# Shaping a nanobody against the FdxN element excision controlling factor protein

How does a binder cover a surface where nonpolar side chains lie among charged ones? This largely helical site on the bacterial FdxN element excision controlling factor protein mixes isoleucine, alanine and proline with glutamate and arginine. Burying nonpolar surface is generally favorable, but a charge taken out of water needs a polar partner.

Target sequence: MEKLAEYRRIIQAVLIPYTEIPYSHGDLICKPIFDESRDSYLLMTLGWDRKTRVHGCLVHLDIINGKIWVQRDETEDGVTHELVAAGVPKQDIVLAFHPIDVRSHTGYAIA

Starting nanobody: EVQLVESGGGLVQPGRSLTLSCAASGFIFEYFWMGWYRQAPGKQRELVAAIGVVVSKYADSVKGRFTISRDNAKNSIYLQMNSLRPEDTALYYCARMFGSFYRRDLDVWGQGTQVTVSS

Computed backbone of the complex, before any changes:
């Protein structure tokens, strides 16, 4: 319970700063979609770049069985190192965007 | 508008203590890494201490003497500086850090508060 609540706070601390950065071009926003009841945390980029619709997932994190699953991370610097810096052990982080055979070589949890 | 207001600096004798404070506004305070940096004359600005949600980190030169803390209800961070030395003399800055690394263009700084340690 304390560990799960701590991971929820850490995830929000890693993600919320992205929502406060203005984009340099277009009419774009970074929208947080945080569902604590299912422990899914997304940052969505959406808006318009001239006449082109922009709509995509920038980051998707899940908490599954006490571990943080990085389902998607399109940030330039990556969010995984910020999770570690915030105190999440590598064995509680799954790089879910990698196939399992790649995960075994990363130093993070396989599952 | 992000604002950071430092206070608590002053002139103290070596071996004494000071507490610096920084009041923050204009952002969702509890989710940001916050830090104290210092700059002595003719030197580069250096990280003194940083605090995230759970973790604090310190420069080697201040470990064991300085303590960073935060009070999210008051949107404030503090730096307790014990056993002060003349080499701690510097302008001390409060910073809102984008992430755990201070080298980001997105960091925001206060105006600083002077600490002078001298006989």
């Amino acid at each position: 319970m304390e560990k799960l609540a701590e991971y929820r706070r850490i995830i929000q601390a890693v993600l919320i700063p992205y929502t406060e950065i203005p984009y340099s071009h277009g009419d774009l926003i970074c929208k947080p979609i945080f569902d604590e009841s299912r422990d899914s945390y997304l940052l969505m980029t959406l808006g318009w770049d001239r006449k082109t619709r922009v709509h995509g997932c920038l980051v998707h994190l899940d908490i599954i069985n006490g571990k943080i699953w990085v389902q998607r991370d399109e940030t330039e610097d990556g969010v995984t190192h910020e999770l570690v810096a915030a105190g999440v052990p590598k064995q509680d982080i799954v790089l879910a965007f990698h196939p399992i055979d790649v995960r075994s070589h990363t130093g993070y949890a396989i599952a | 508008e992000v604002q950071l207001v430092e206070s608590g600096g002053g002139l103290v004798q070596p071996g004494r203590s000071l507490t610096l404070s920084c009041a923050a506004s204009g952002f969702i305070f509890e989710y940001f890494w916050m830090g104290w940096y210092r700059q002595a004359p003719g030197k580069q600005r250096e990280l003194v201490a940083a605090i995230g949600v759970v973790v604090s980190k310190y420069a080697d030169s201040v470990k064991g003497r300085f303590t960073i803390s935060r009070d999210n209800a008051k949107n404030s961070i503090y730096l307790q500086m014990n056993s002060l030395r003349p080499e701690d003399t510097a302008l001390y800055y409060c910073a809102r850090m984008f992430g755990s690394f201070y080298r980001r263009d997105l960091d925001v700084w206060g105006q600083g508060t002077q600490v002078t340690v001298s006989s």

All structures and shifts in binding described here are computed, not measured. Numbering is sequential along each chain and follows no antibody scheme. Each mutant is made from, and compared with, the best design so far, called the working design.

## Side chains across the three binding loops

What does Phe98Ile do in the nanobody's CDR3?

Prediction: The modelled interaction gets much weaker. Phe98 lies against the target's Pro17, Tyr18 and Ile21, whereas the mutant has no reliable bound position. A smaller, branched side chain probably cannot cover this patch as the ring does.

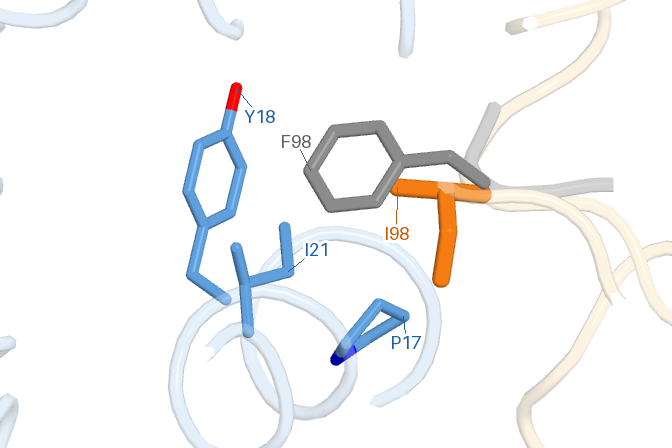
Phe98Ile beside target Pro17, Tyr18 and Ile21, with the old side chain gray, the new one orange and target residues blue. The close-ups each come from a single predicted structure, whose polar contacts are dashed; the discussion ignores those that don't recur across predictions.

How does Val55Ile in CDR2 fare?

Prediction: It ranks far worse. Val55 touches the target's Ala86, and with isoleucine the complex becomes uncertain. The extra carbon may fit awkwardly, but the contacts do not explain so large a loss.

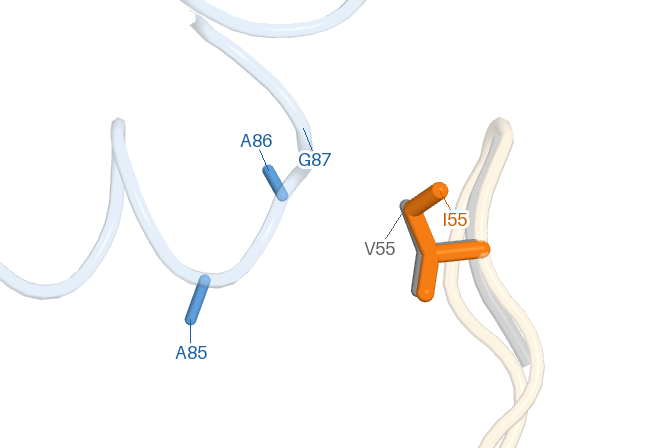
Val55Ile laid onto the earlier design's pose, near target Ala85, Ala86 and Gly87.

What follows from Phe32Leu in CDR1?

Prediction: This mutant is expected to be a much weaker binder. Phe32 rests on the target's Pro17 and Glu20, while the leucine version cannot be placed with confidence. Leucine is also hydrophobic, which suggests that the ring's shape matters.

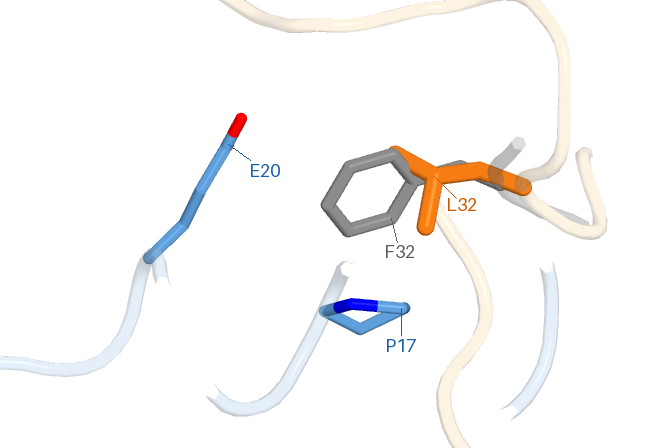
Phe32Leu laid onto the earlier design's pose, with target Pro17 and Glu20.

What is the effect of Ser100Lys in CDR3?

Prediction: The predicted effect is negative. Ser100 hydrogen-bonds to the target's Glu82 through both backbone and side chain. Lysine instead forms a salt bridge with Glu82 and a hydrogen bond to the backbone of target Gly78. Nearby, binder Tyr102 gains a hydrogen bond to target Asp77, and binder Phe101 leaves target His81. The new bonds may not repay the loss of the backbone bond and the cost of restraining a long, charged side chain.

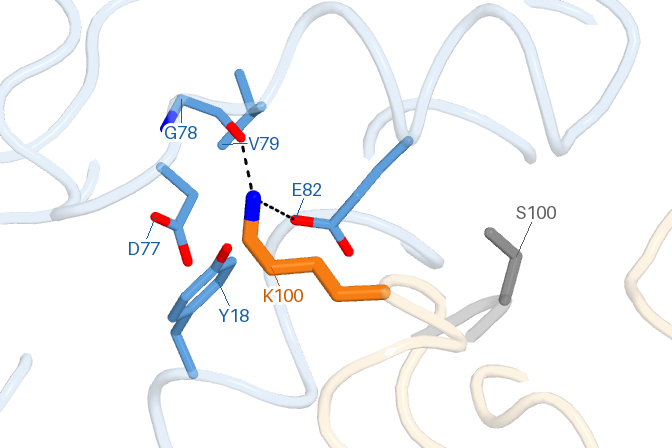
Ser100Lys near target Asp77, Gly78 and Glu82, with the old binder laid onto the new pose.

## CDR1 and CDR2 against the helices

What happens with Phe32Trp?

Prediction: The nanobody is predicted to bind far more tightly, and Trp32 enters the working design. Tryptophan keeps the contact with target Pro17 and hydrogen-bonds to target Glu20, while binder Ile28 settles against target Ile16 and Glu20. The gain comes even though binder Arg96 loses its salt bridge to Glu20 and binder Phe101 loses target His81. The indole seems to suit this mixed patch by offering both a broad nonpolar face and an NH donor.

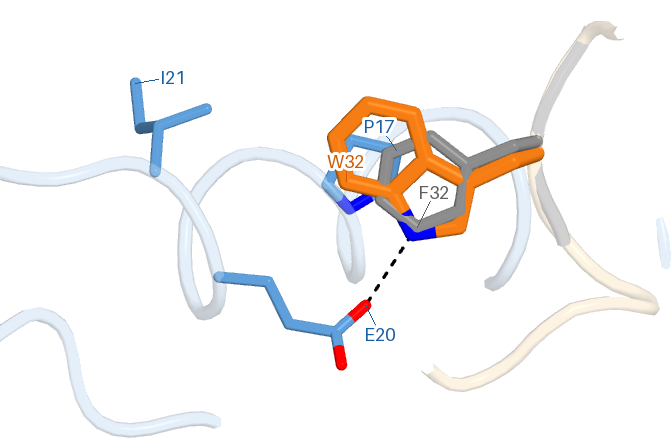
Phe32Trp with target Pro17, Glu20 and Ile21.

Next door in CDR1, what does Tyr31Ile do?

Prediction: The mutant ranks far worse. Tyr31 spreads over Gln12, Ala13 and Ile16 on a target helix, and no dependable complex emerges with isoleucine. A compact side chain may be unable to span that turn of helix.

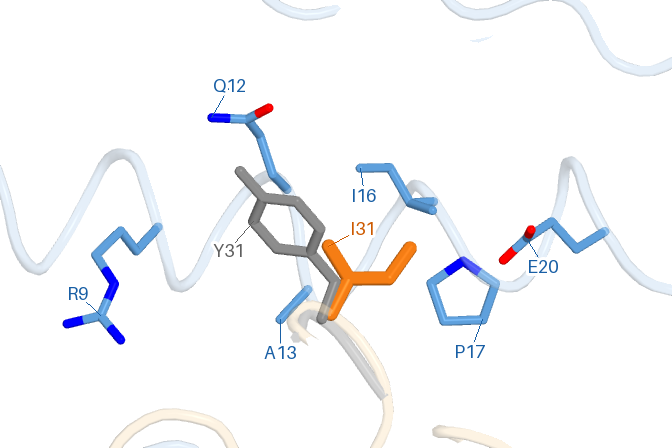
Tyr31Ile laid onto the earlier design's pose, facing target Gln12, Ala13, Ile16 and their neighbors.

How does CDR2 respond to Val55Lys?

Prediction: Modelled binding is about the same, so Val55 stays. Lysine keeps the contact with target Ala86 and reaches Gly87 beside it, while binder Val53 picks up target Ala13. A flexible chain may fit where branched isoleucine does not, although only the lysine mutant has Trp32, so the comparison is imperfect.

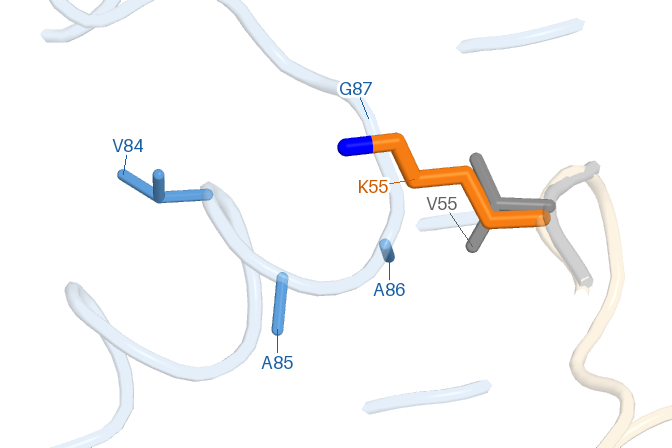
Val55Lys beside target residues Val84 to Gly87.

What comes of Tyr31Leu?

Prediction: The modelled interaction becomes much weaker. Tyrosine's packing against target Gln12, Ala13 and Ile16 gives way to an uncertain arrangement. Leucine branches farther from the backbone than isoleucine, so the branch point alone is unlikely to be the problem.

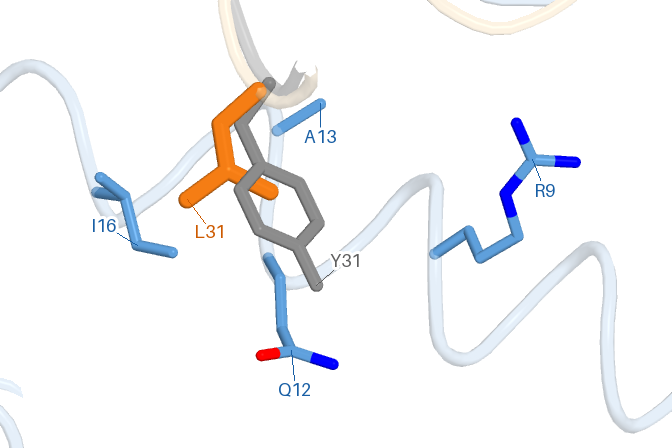
Tyr31Leu laid onto the earlier design's pose, with target Arg9, Gln12, Ala13 and Ile16.

Where does Tyr31Val rank?

Prediction: It ranks far worse than the working design, with no trustworthy placement on the target. Valine is nonpolar, but probably too short to cover the helical surface under the tyrosine ring.

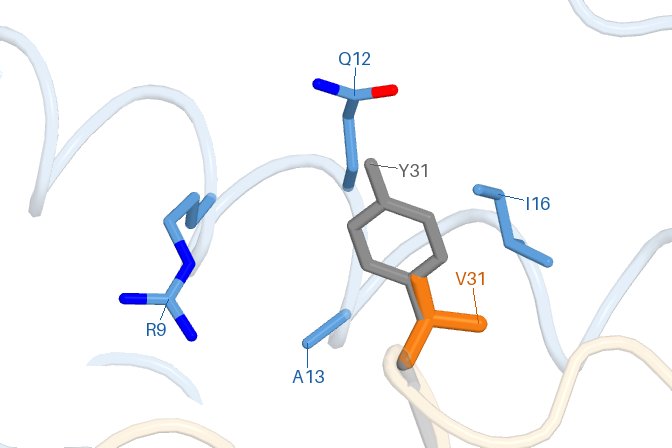
Tyr31Val laid onto the earlier design's pose, near target Arg9, Gln12, Ala13 and Ile16.

And what about Tyr31Ser?

Prediction: The predicted effect is strongly negative. Serine has a hydroxyl but no ring to lay against the target helix, and the complex is again poorly defined. Together, the changes at position 31 suggest that neither a hydroxyl nor aliphatic bulk can stand in for tyrosine.

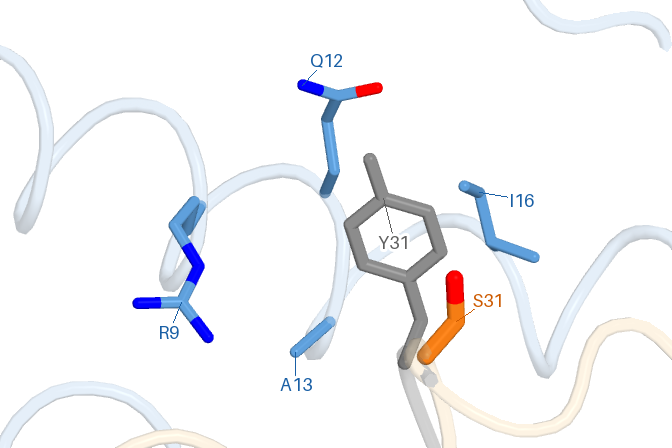
Tyr31Ser laid onto the earlier design's pose, beside target Arg9, Gln12, Ala13 and Ile16.

## CDR3 around the target's Glu82

What does Phe101Val bring?

Prediction: The modelled interaction gets stronger, and Val101 joins Trp32 in the working design. Before the change, Phe101 has no lasting contact with the target. Valine nestles against target His81 and Glu82, and its backbone hydrogen-bonds to Glu82. Binder Tyr102 also gains contact with Glu82, plus hydrogen bonds to target Tyr18 and the backbone of target Gly78. The smaller side chain plausibly lets the loop sit closer.

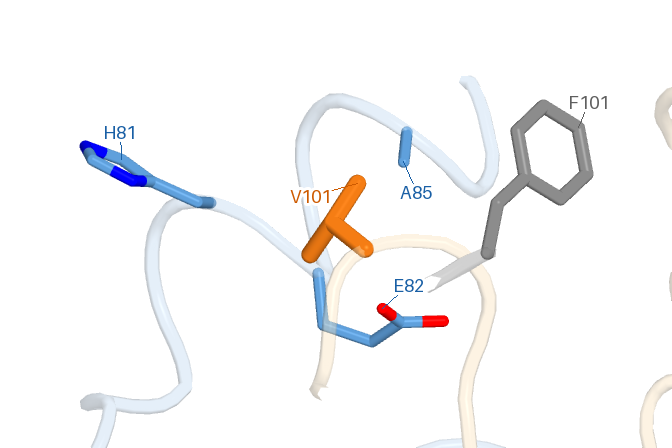
Phe101Val with target His81, Glu82 and Ala85, the old binder laid onto the new pose.

How does Tyr102Arg compare?

Prediction: It ranks about level and is not carried forward. Tyr102 touches the target's Asp77 and Glu82 and hydrogen-bonds to its Tyr18 and Gly78. Arginine keeps most of this, trades the bond to the Gly78 backbone for one to the backbone of target Val14, and adds a salt bridge with Glu82. Binder Val101 also reaches target Ala85. The cost of pulling a charge out of water may cancel these additions.

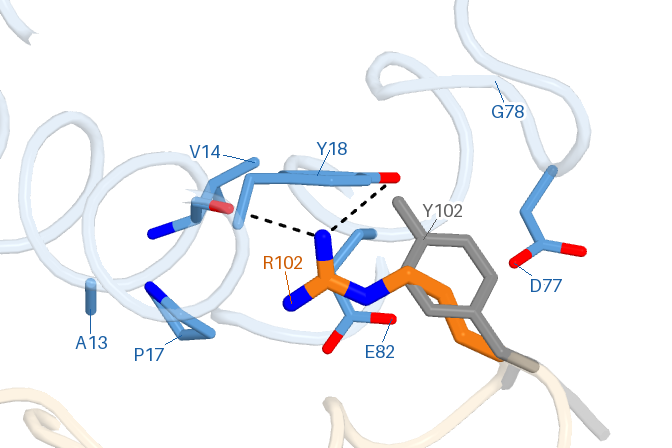
Tyr102Arg among target Val14, Tyr18, Asp77, Gly78 and Glu82.

What does Tyr102Asn do at the same position?

Prediction: Expected binding hardly shifts, and Tyr102 remains. Asparagine holds none of tyrosine's contacts steadily, though binder Arg103 now meets target Asp77. That may compensate, or side chain 102 may simply contribute less than its contacts suggest.

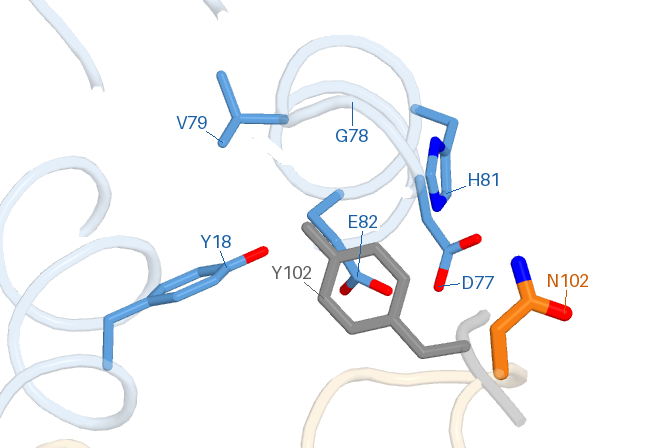
Tyr102Asn near target Tyr18, Asp77, Gly78 and Glu82.

## CDR1 around the target's Glu20

What is the outcome of Ile28His?

Prediction: The mutant is predicted to bind more weakly. Ile28 lies against target Ile16 and Glu20, with a backbone hydrogen bond to Glu20. Histidine retains these contacts and adds a side-chain bond to Glu20, yet in CDR3, Val101 loses its hold on target His81 and Glu82. A local gain appears to be outweighed by a poorer fit elsewhere.

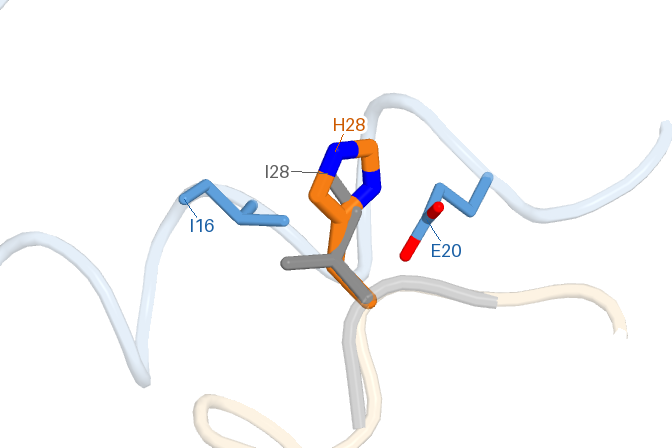
Ile28His with target Ile16 and Glu20.

How does Ile28Pro fare?

Prediction: A much weaker binder is expected, and its position on the target is unresolved. Proline lacks the backbone NH with which Ile28 can bond to target Glu20, and its rigid ring may also bend the loop.

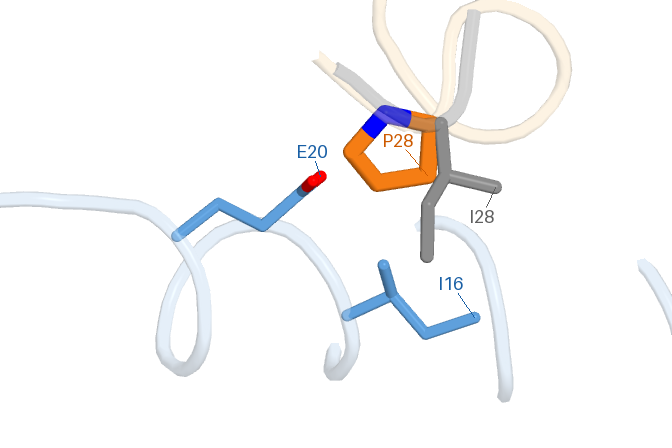
Ile28Pro laid onto the earlier design's pose, beside target Ile16 and Glu20.

What happens with Trp32Ala?

Prediction: The mutant ranks far worse and yields no convincing complex. Alanine removes both the ring that covers target Pro17 and the donor for target Glu20. This agrees with the leucine result in pointing to a need for an aromatic side chain here.

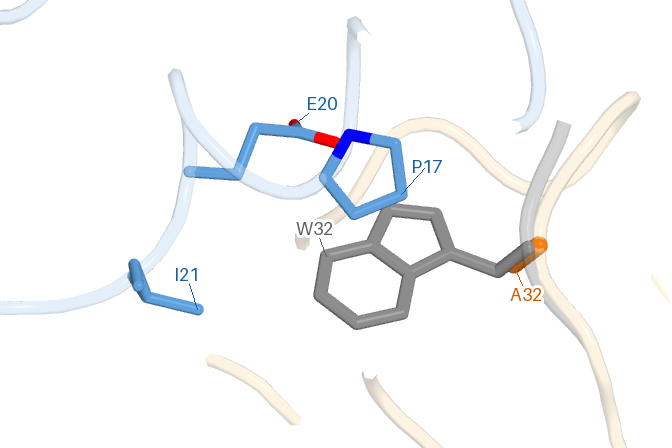
Trp32Ala laid onto the earlier design's pose, with target Pro17, Glu20 and Ile21.

## CDR3 along the target's His81 to Ala86 helix

What does Ser100Phe do?

Prediction: The predicted effect is positive, and Phe100 is kept. Serine's side-chain hydrogen bond to target Glu82 goes, but the backbone bond survives and the ring meets target Ala85. Elsewhere, binder Lys57 hydrogen-bonds to the Ala85 backbone, and binder Trp32 and Tyr102 gain packing against target Glu20 and Tyr18, respectively. Keeping the backbone bond while adding nonpolar contact may explain the contrast with lysine, though that change is made in the starting design.

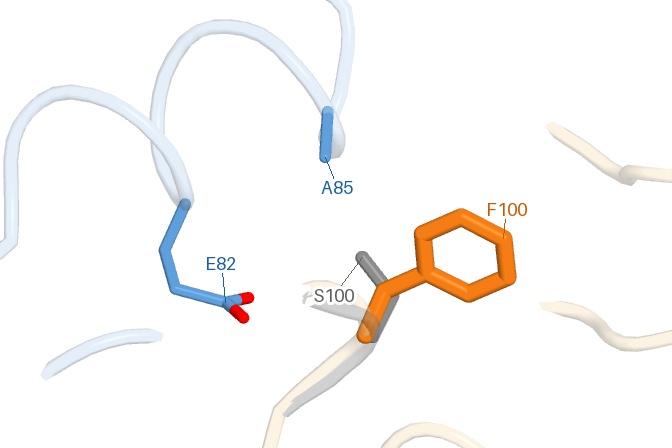
Ser100Phe beside target Glu82 and Ala85.

## The whole interface

The best design of the series is Phe32Trp + Ser100Phe + Phe101Val. It ranks far better than the start, and its interface is predicted with confidence.

Final nanobody: EVQLVESGGGLVQPGRSLTLSCAASGFIFEYWWMGWYRQAPGKQRELVAAIGVVVSKYADSVKGRFTISRDNAKNSIYLQMNSLRPEDTALYYCARMFGFVYRRDLDVWGQGTQVTVSS

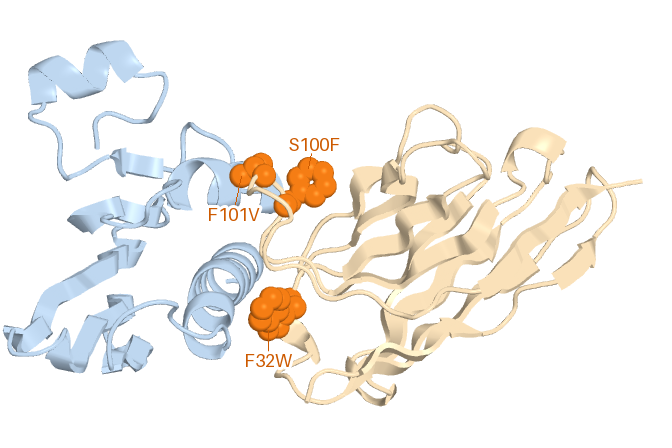
The final complex, with the target pale blue, the binder pale orange and the side chains that differ from the start as orange spheres.

What does this target want from a binder? The predictions favor aromatic side chains over the target stretch from Gln12 to Ile21: tyrosine at binder position 31, phenylalanine at 98 and, at 32, a tryptophan that can also hydrogen-bond to target Glu20. Along the target's His81 to Ala86 helix, they favor phenylalanine at binder position 100 beside a small valine at 101. Binder Ile28, Phe100 and Val101 share a pattern, with a nonpolar side chain packing while the backbone bonds to a target glutamate.

The predictions argue against replacing the rings at 31, 32 and 98 with smaller side chains, and against histidine or proline at 28, isoleucine at 55 and lysine at 100. Lysine at 55 and arginine or asparagine at 102 are tolerated without clear benefit. Although the site is rich in acidic residues, neither mutant that adds a salt bridge improves predicted binding, so close packing and backbone hydrogen bonds appear to be the better priorities.